Designing a nanobody against a MaoC-like domain protein

A loop glutamate stands out at this site on the MaoC-like domain-containing protein of a Rhodospirillaceae bacterium: much of the starting nanobody's CDR2 loop gathers around it. Every structure and binding outcome here is a computational prediction, not a measurement.

Target sequence: MPIETTAVMPHTHFEDFEVGQEMEYGRAIVTAEEIIRFGREFDPEPFHIGEEEAKETMFGGLIASGIHMAAMLRRMQADGFANVPSQGSPGWDELHFLAPTRPGDVLHVRTSILETRVSQSRPALGIVKMRHLVIDEQGEVKTSVLTTAFYDRRAAEI

Starting nanobody: QVQLQESGGGLVQAGGSLRLSCAASERDDLIPAMGWFRQAPGREREFLAQINWSGRDIYYAESVKDRTTISRDNAKNTVYLEMNNLNADDTGIYFCAAVNSYIPMSPDYVAYWGQGTQVTVSS

This is the structural model for those sequences.
Amino acid sequence: MPIETTAVMPHTHFEDFEVGQEMEYGRAIVTAEEIIRFGREFDPEPFHIGEEEAKETMFGGLIASGIHMAAMLRRMQADGFANVPSQGSPGWDELHFLAPTRPGDVLHVRTSILETRVSQSRPALGIVKMRHLVIDEQGEVKTSVLTTAFYDRRAAEI
Amino acid sequence: QVQLQESGGGLVQAGGSLRLSCAASERDDLIPAMGWFRQAPGREREFLAQINWSGRDIYYAESVKDRTTISRDNAKNTVYLEMNNLNADDTGIYFCAAVNSYIPMSPDYVAYWGQGTQVTVSS
Repeated sequence: MPIETTAVMPHTHFEDFEVGQEMEYGRAIVTAEEIIRFGREFDPEPFHIGEEEAKETMFGGLIASGIHMAAMLRRMQADGFANVPSQGSPGWDELHFLAPTRPGDVLHVRTSILETRVSQSRPALGIVKMRHLVIDEQGEVKTSVLTTAFYDRRAAEI
Repeated sequence: QVQLQESGGGLVQAGGSLRLSCAASERDDLIPAMGWFRQAPGREREFLAQINWSGRDIYYAESVKDRTTISRDNAKNTVYLEMNNLNADDTGIYFCAAVNSYIPMSPDYVAYWGQGTQVTVSS
């Protein structure tokens, strides 16, 4: 999975996330070889496992598994927010597969900060809700998801 | 909120063509496709054609595929439907739709509809 190094966001702590921030980052080149490898291992539908098998499907050719798209998104997030590692997540919501991703597509992520709040039960942590879009170079949105993540707060300034 | 505005309906002679336009007020990044449906009197809405934002994935209903073309102009946020060789069975209300699925589906997967435009085919 050829994910390239791109700019890293400056965020280091919960307080660096502000509602209304929108960021673009990441770069992943989708290849037939990676699609087939992932499909054969994790999602062996005909349109994910071979170019010849895929030609006879409604998609007319090879497409990436939706789960593979989620994995590529997660990797680009981890690389893009490397300075602020999460303290975990209660889960993902509203994972949608919006368009097929095909060999040769080049992907990046747009992340929007939707909500921030301090955790009441664990006040050393902040809670950040985000929407992520996986987008190709033509501007087509392939995948969307809502995520919630926990991040450390800065120590009190005294 | 996205508003859809159809134009191009009206009275058409049998054997003629229809050419419809649907202008969207803005792009909705979470809506993968735009399409056209129609409703004949006393029948349910039926799928005609669908095109995704990039234009690379185009689908037509089997019954009309040989005489129908869908296209789009993303600079204008506009989708077009052309259908040739019209007959009386093509009379109905034609609806532009914002579609929640890039795979053609039933009307149940439409996020929002235009108001519709009447097309009447006379002999």

Residues are numbered sequentially along each chain, not by an antibody scheme. The glutamate is target Glu140, met by binder Asn52, Trp53, Ser54 and Arg56. CDR1 reaches target Arg110 and Arg131, while CDR3 covers a nonpolar patch including target Met58, Phe59 and Leu98. Each variant is made from, and compared with, the best design so far, called the parent sequence.

What does swapping tyrosine 102 to phenylalanine in CDR3 do?

Result: Predicted binding is essentially unchanged, and the parent sequence stays. Either ring rests against target Phe59, Leu98, Ala99 and Pro100, suggesting that the hydroxyl adds little on this nonpolar surface. Binder Arg56 loses its salt bridge to target Glu140 at no evident net cost.

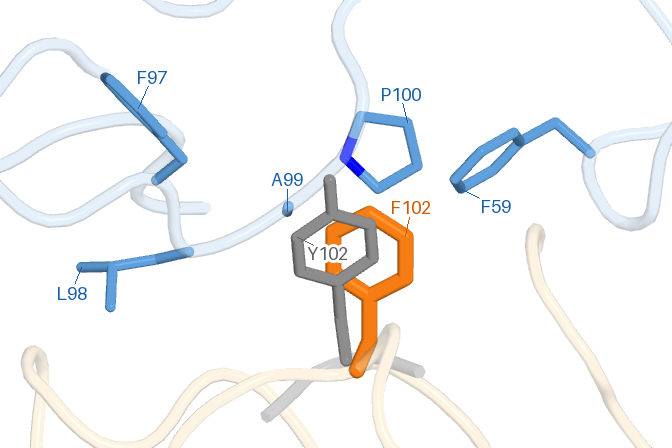
Tyrosine 102 to phenylalanine, with the old side chain gray, the new one orange, and target Phe59 and Phe97 through Pro100 blue. Each close-up shows one of several predicted models, with close polar atoms joined by dashes; only those that persist from model to model count as bonds in the text.

What about proline 32 to valine in CDR1, with tryptophan 53 to tyrosine in CDR2?

Result: The variant is far less likely to bind, by the model, which cannot place it reliably. In the parent sequence, Pro32 touches target Leu98 and Trp53 lies along target Gln138, Gly139 and Glu140. A smaller ring may cover that loop poorly, but either swap could be responsible.

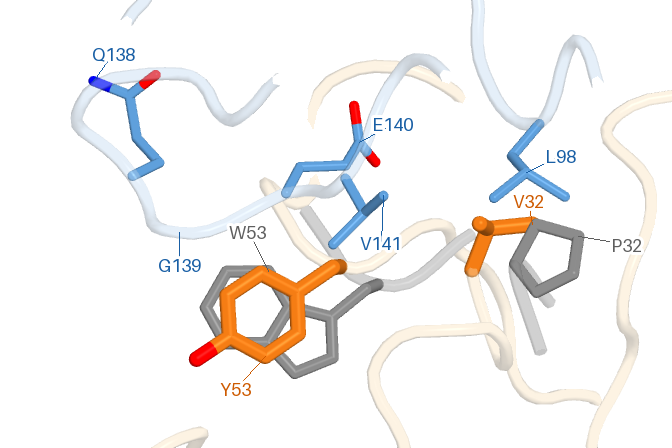
Tryptophan 53 to tyrosine and proline 32 to valine, with target Leu98 and Gln138 through Val141.

How does leucine 30 to glycine in CDR1 fare alongside serine 54 to threonine in CDR2?

Result: This pair is predicted to bind more weakly. Leu30 leans on target Arg131, which glycine only grazes. Thr54 keeps a hydrogen bond to target Glu140 but loses the one from its backbone. The nanobody shifts, gaining contacts with target Met58, Ile63 and Phe97 while giving up some along the Glu140 loop. Added flexibility from glycine or crowding from threonine could each explain the decline.

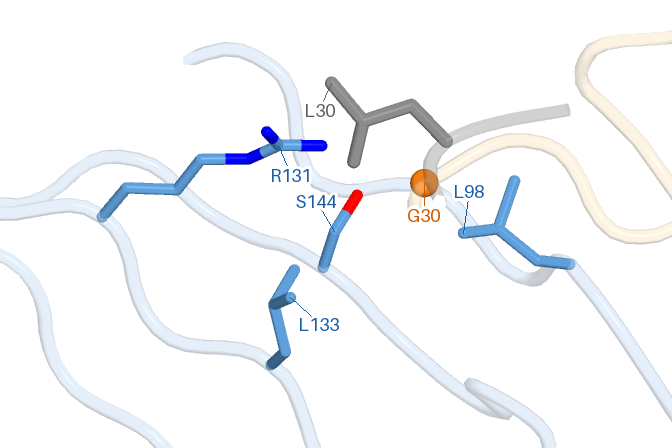
Leucine 30 to glycine, with target Leu98, Arg131, Leu133 and Ser144.

What follows from aspartate 29 to glutamate in CDR1?

Result: Predicted binding is improved, and this becomes the parent sequence. Both acids form a salt bridge with target Arg110 and touch Val141, though glutamate leaves Leu133. Binder Trp53 gains a backbone hydrogen bond to target Glu140 while losing packing on Gln138 and Gly139. Binder Tyr59 now meets target Met58, and binder Arg56 loses its bridge to Glu140. The longer acid may preserve the charge pair while letting the other loops settle.

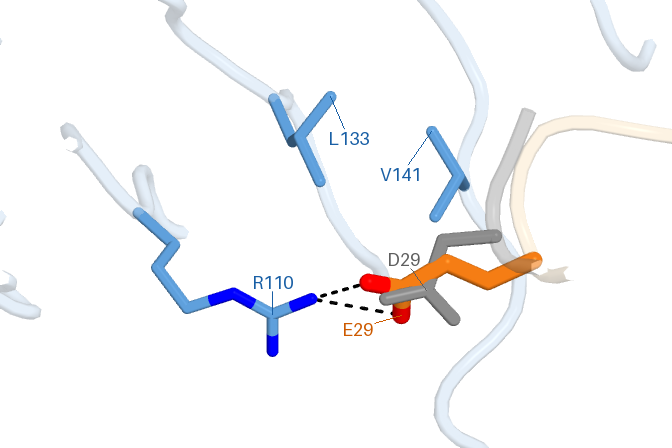
Aspartate 29 to glutamate, with target Arg110, Leu133 and Val141.

What is the effect of tryptophan 53 to arginine?

Result: The swap is predicted to diminish binding. Arginine still touches target Glu140 but forms no salt bridge, and tryptophan's hydrogen bonds with Gln138 and Glu140 disappear. Binder Arg27 also lets go of the target Gly139 backbone. A broad, rigid ring seems to suit this spot better than a flexible positive chain.

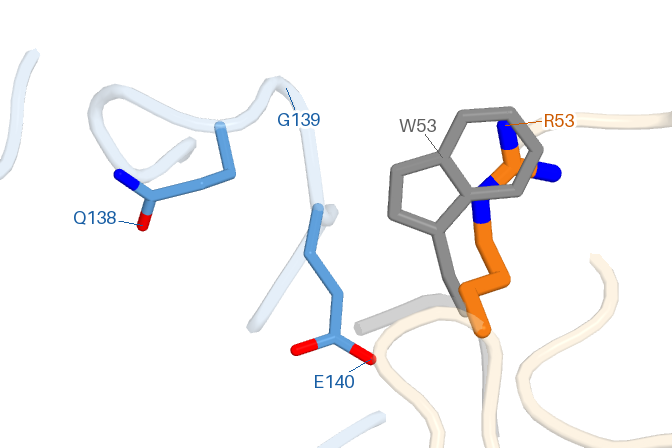
Tryptophan 53 to arginine, beside target Gln138, Gly139 and Glu140.

And arginine 56 to serine, also in CDR2?

Result: Predicted binding is sharply reduced, with no dependable arrangement of the complex. Arg56 forms a salt bridge with target Asp105, despite the like charge of Lys142 nearby. With target Asp136 and Glu140 also in this region, serine plausibly lacks the reach and charge that the acidic surroundings favor.

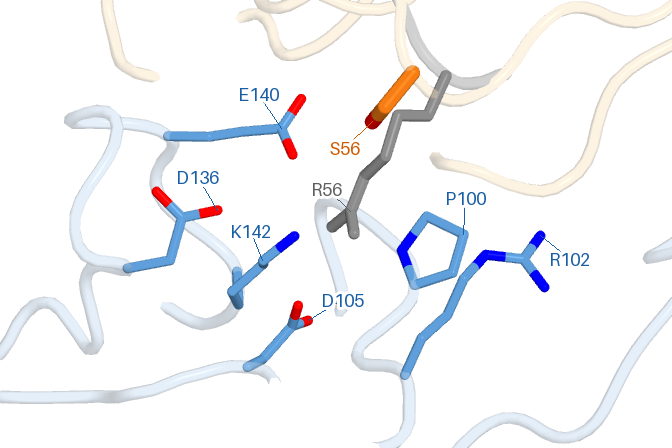
Arginine 56 to serine, with target Asp105, Asp136, Glu140 and Lys142.

What comes of asparagine 52 to threonine in CDR2, with asparagine 100 to lysine in CDR3?

Result: The variant is predicted to bind more tightly, and both swaps join Glu29 in the parent sequence. Thr52 only brushes target Glu140, where asparagine made a hydrogen bond, and neither residue at binder position 100 holds a lasting target contact. Binder Trp53 regains packing on target Gln138 and Gly139 but loses its backbone bond to Glu140, against which binder Ser54 now nestles. These exchanges do not clearly explain the gain, and neither swap can be credited alone.

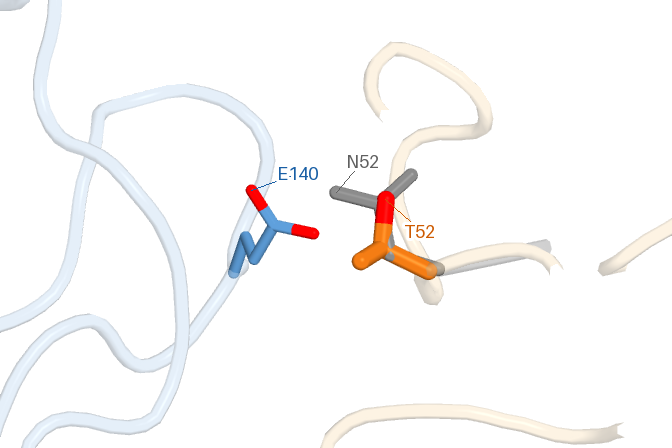
Asparagine 52 to threonine, beside target Glu140.

How about glutamate 29 to tyrosine, with valine 99 to methionine in CDR3?

Result: In the model, this scores below the parent sequence. Tyr29 lies against target Arg110, Leu133 and Val141, but the salt bridge is gone. Losing that charge pair is a likely cause, although binder position 99, which has no consistent target contact either way, could act indirectly.

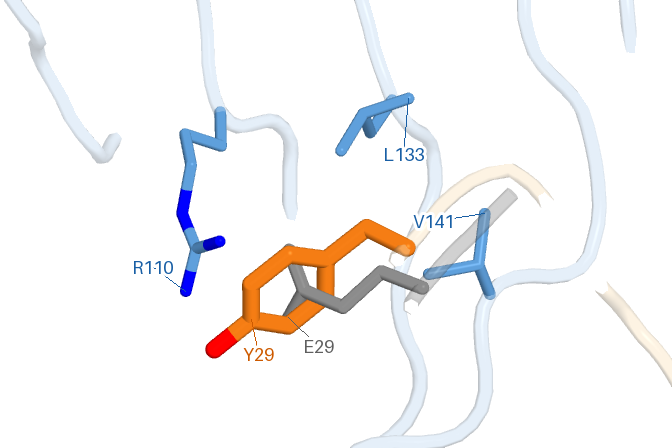
Glutamate 29 to tyrosine, with target Arg110, Leu133 and Val141.

What happens with serine 54 to histidine and tyrosine 59 to tryptophan, both in CDR2?

Result: Much weaker binding is predicted. Serine's hydrogen bonds to target Glu140 give way to histidine's bonds with the backbone of Gln138 and Glu140, and binder Trp53 comes off Gln138 and Gly139. Trp59 touches target Met58 as tyrosine did, and binder Leu30 picks up target Leu133. Bulky histidine may displace its neighbor, though its effect is not isolated.

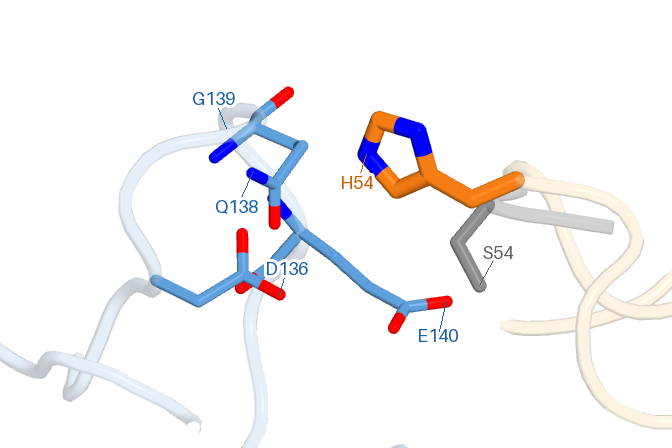
Serine 54 to histidine, with target Asp136 and Gln138 through Glu140.

What does tyrosine 59 to alanine do?

Result: The model rates it about level with the parent sequence, which keeps Tyr59. Contact from this position to target Met58 vanishes, while binder Arg56 gains a hydrogen bond to the target Pro100 backbone and touches Arg102. Either the ring contributes little or the new contacts compensate.

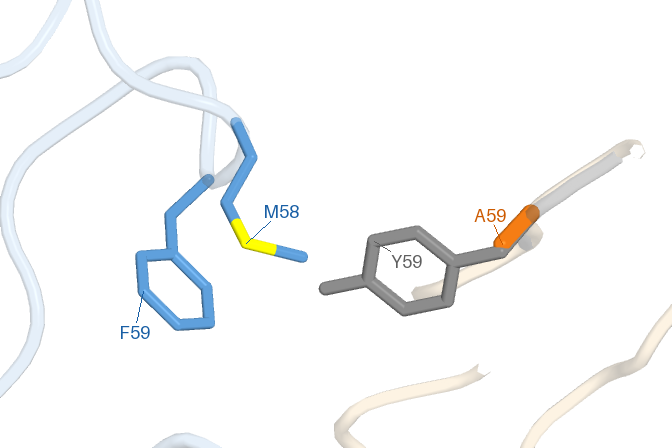
Tyrosine 59 to alanine, with target Met58 and Phe59.

What about arginine 56 to tryptophan, with neighboring aspartate 57 to glycine?

Result: Binding becomes much less likely, by the model, and no trustworthy placement emerges. The swaps remove the charges that pair binder Arg56 with target Asp105 and binder Asp57 with target Arg102, plus the side chain touching target Pro100. Complementary charge probably matters here, though bulk and flexibility change too.

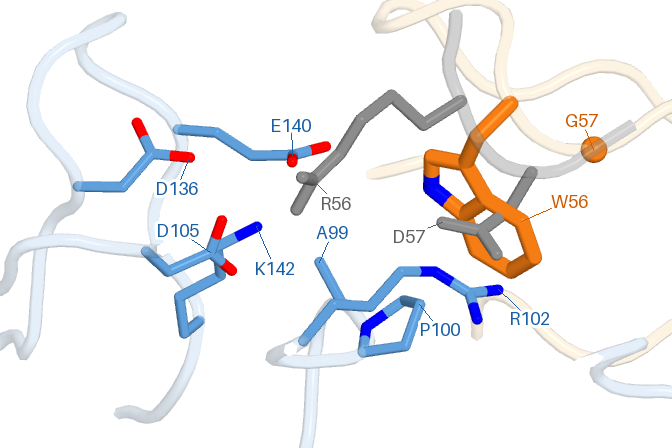
Arginine 56 to tryptophan and aspartate 57 to glycine, with target Pro100, Arg102 and Asp105.

How do tryptophan 53 to isoleucine and serine 54 to aspartate fare together?

Result: They are predicted to diminish binding greatly, leaving the nanobody's position uncertain. In the parent sequence, Trp53 covers target Gln138 through Glu140, and Ser54 hydrogen bonds to Glu140. Isoleucine offers less surface and aspartate may repel the glutamate, so either could contribute.

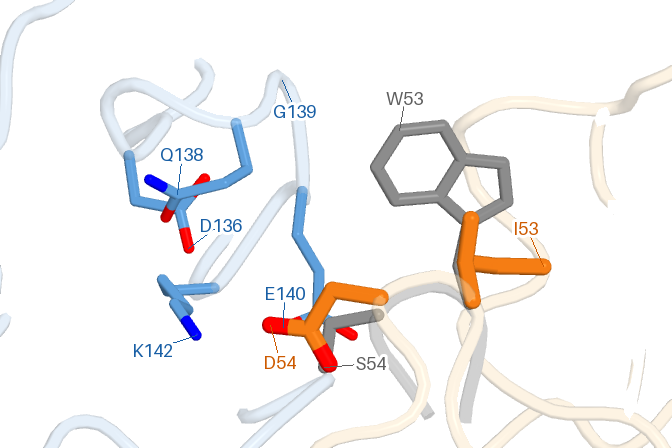
Serine 54 to aspartate and tryptophan 53 to isoleucine, with target Asp136, Gln138 through Glu140, and Lys142.

What follows from proline 32 to alanine with arginine 56 to lysine?

Result: The pair is predicted to boost binding, and both swaps enter the parent sequence. Ala32 keeps proline's contact with target Leu98. Lys56 hydrogen bonds to target Gln138, giving up both the Asp105 salt bridge and the close approach to Lys142. That bridge is therefore apparently dispensable. Lysine may retain useful charge with less repulsion, or alanine may relax CDR1.

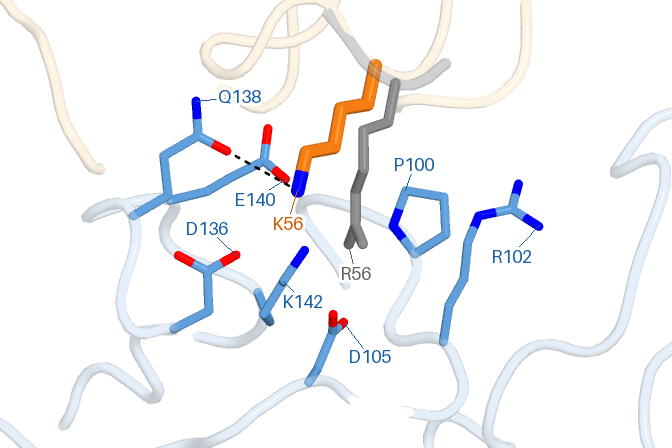
Arginine 56 to lysine, with target Asp105, Gln138, Glu140 and Lys142.

What does glutamate 29 to tyrosine do by itself?

Result: Predicted binding is reduced. Tyrosine keeps contact with target Val141 but cannot form the salt bridge to Arg110. With no accompanying swap, this is more direct evidence that an acid suits the position.

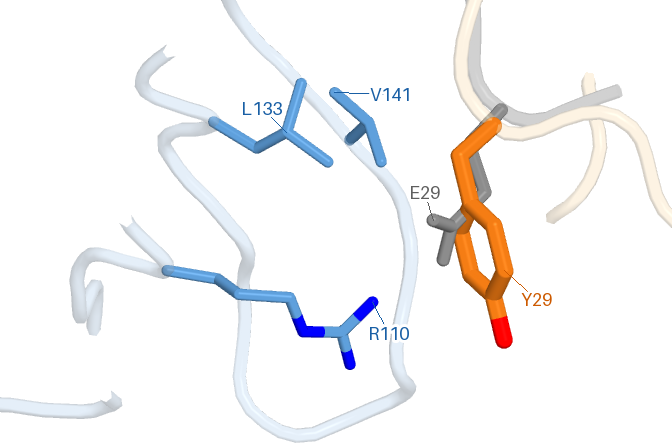
Glutamate 29 to tyrosine, beside target Arg110, Leu133 and Val141.

What happens with tryptophan 53 to lysine and tyrosine 102 to isoleucine?

Result: The variant scores far below the parent sequence, and its modelled contacts are too uncertain to read. It removes both the ring on target Gln138 through Glu140 and the ring on target Phe59 and Phe97 through Pro100. Narrower side chains probably cover these surfaces less well.

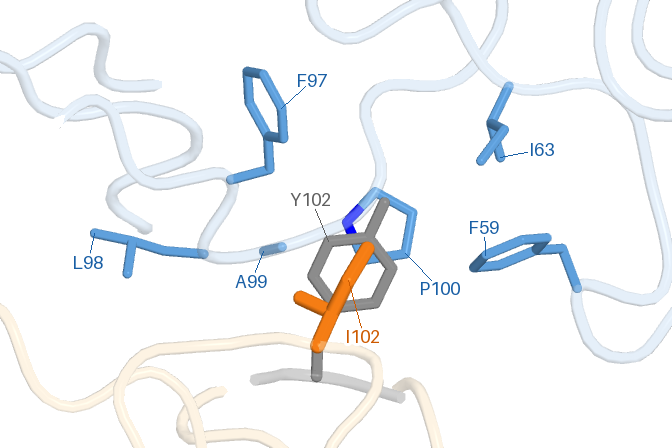
Tyrosine 102 to isoleucine, with target Phe59, Ile63 and Phe97 through Pro100.

And tryptophan 53 to arginine with tyrosine 102 to tryptophan?

Result: This variant is predicted to bind far more weakly, without a reliable docking position. The same target surfaces are at stake. Arg53 alone was unfavorable in an earlier parent sequence, and the larger drop here hints that tryptophan fits the nonpolar patch poorly, although the background also differs.

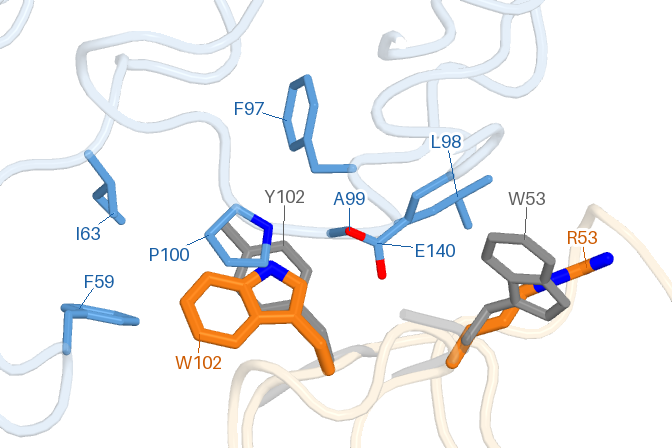
Tyrosine 102 to tryptophan and tryptophan 53 to arginine, with target Phe59, Phe97 through Pro100, and Glu140.

What comes of arginine 27 to tyrosine with leucine 30 to lysine, both in CDR1?

Result: Predicted binding falls steeply, and the model finds no convincing complex. In the parent sequence, Arg27 hydrogen bonds to the target Gly139 backbone and Leu30 rests on target Arg131. Lysine may be repelled by that arginine, and tyrosine may not reproduce the hydrogen bond.

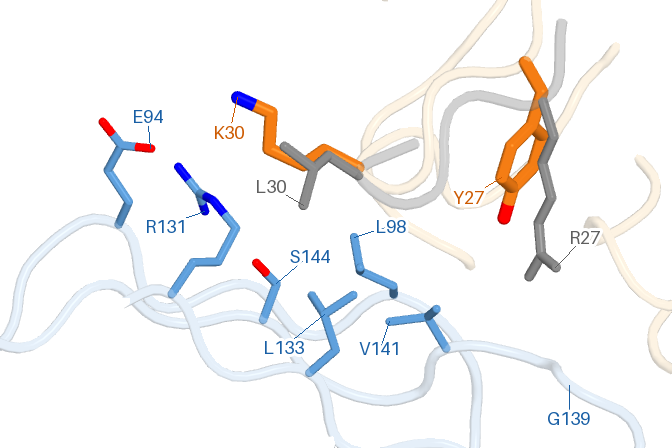
Leucine 30 to lysine and arginine 27 to tyrosine, with target Arg131, Leu133 and Gly139.

The best design overall carries aspartate 29 to glutamate, proline 32 to alanine, asparagine 52 to threonine, arginine 56 to lysine and asparagine 100 to lysine. It is far more likely to bind than the start, by the model, with moderate confidence in the interface.

Final sequence: QVQLQESGGGLVQAGGSLRLSCAASERDELIAAMGWFRQAPGREREFLAQITWSGKDIYYAESVKDRTTISRDNAKNTVYLEMNNLNADDTGIYFCAAVKSYIPMSPDYVAYWGQGTQVTVSS

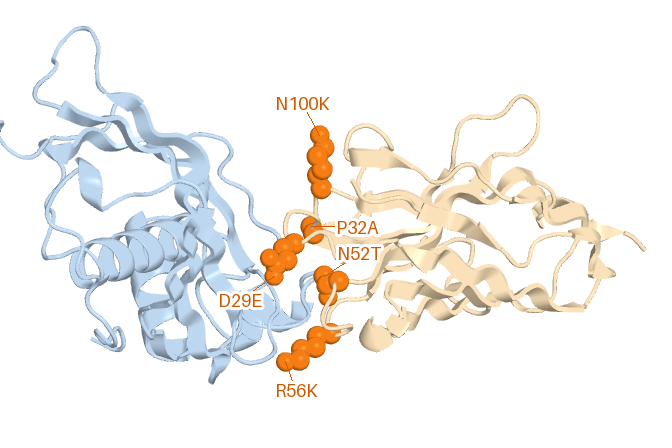
The final complex, with the target pale blue, the binder pale orange and side chains that differ from the start as orange spheres.

What does this target want from a binder? Around target Glu140, the predictions favor tryptophan at binder position 53, flanked by small hydrogen bonding residues: Thr52 and Ser54 both bond to the glutamate in the final model. They favor a long positive side chain at 56 and acids facing the target's Arg110 and Arg102, namely glutamate at 29 and, less directly tested, aspartate at 57. On the nonpolar patch, tyrosine or phenylalanine serves at binder position 102, supported by the untested Ile103, while the ring at 59 appears optional.

The predictions argue against arginine at binder position 53, serine at 56 and tyrosine at 29. On the weaker evidence of paired swaps, they also favor keeping Arg27 and Leu30, and avoiding other replacements for Trp53, bulk or negative charge at 54, and isoleucine or tryptophan at 102.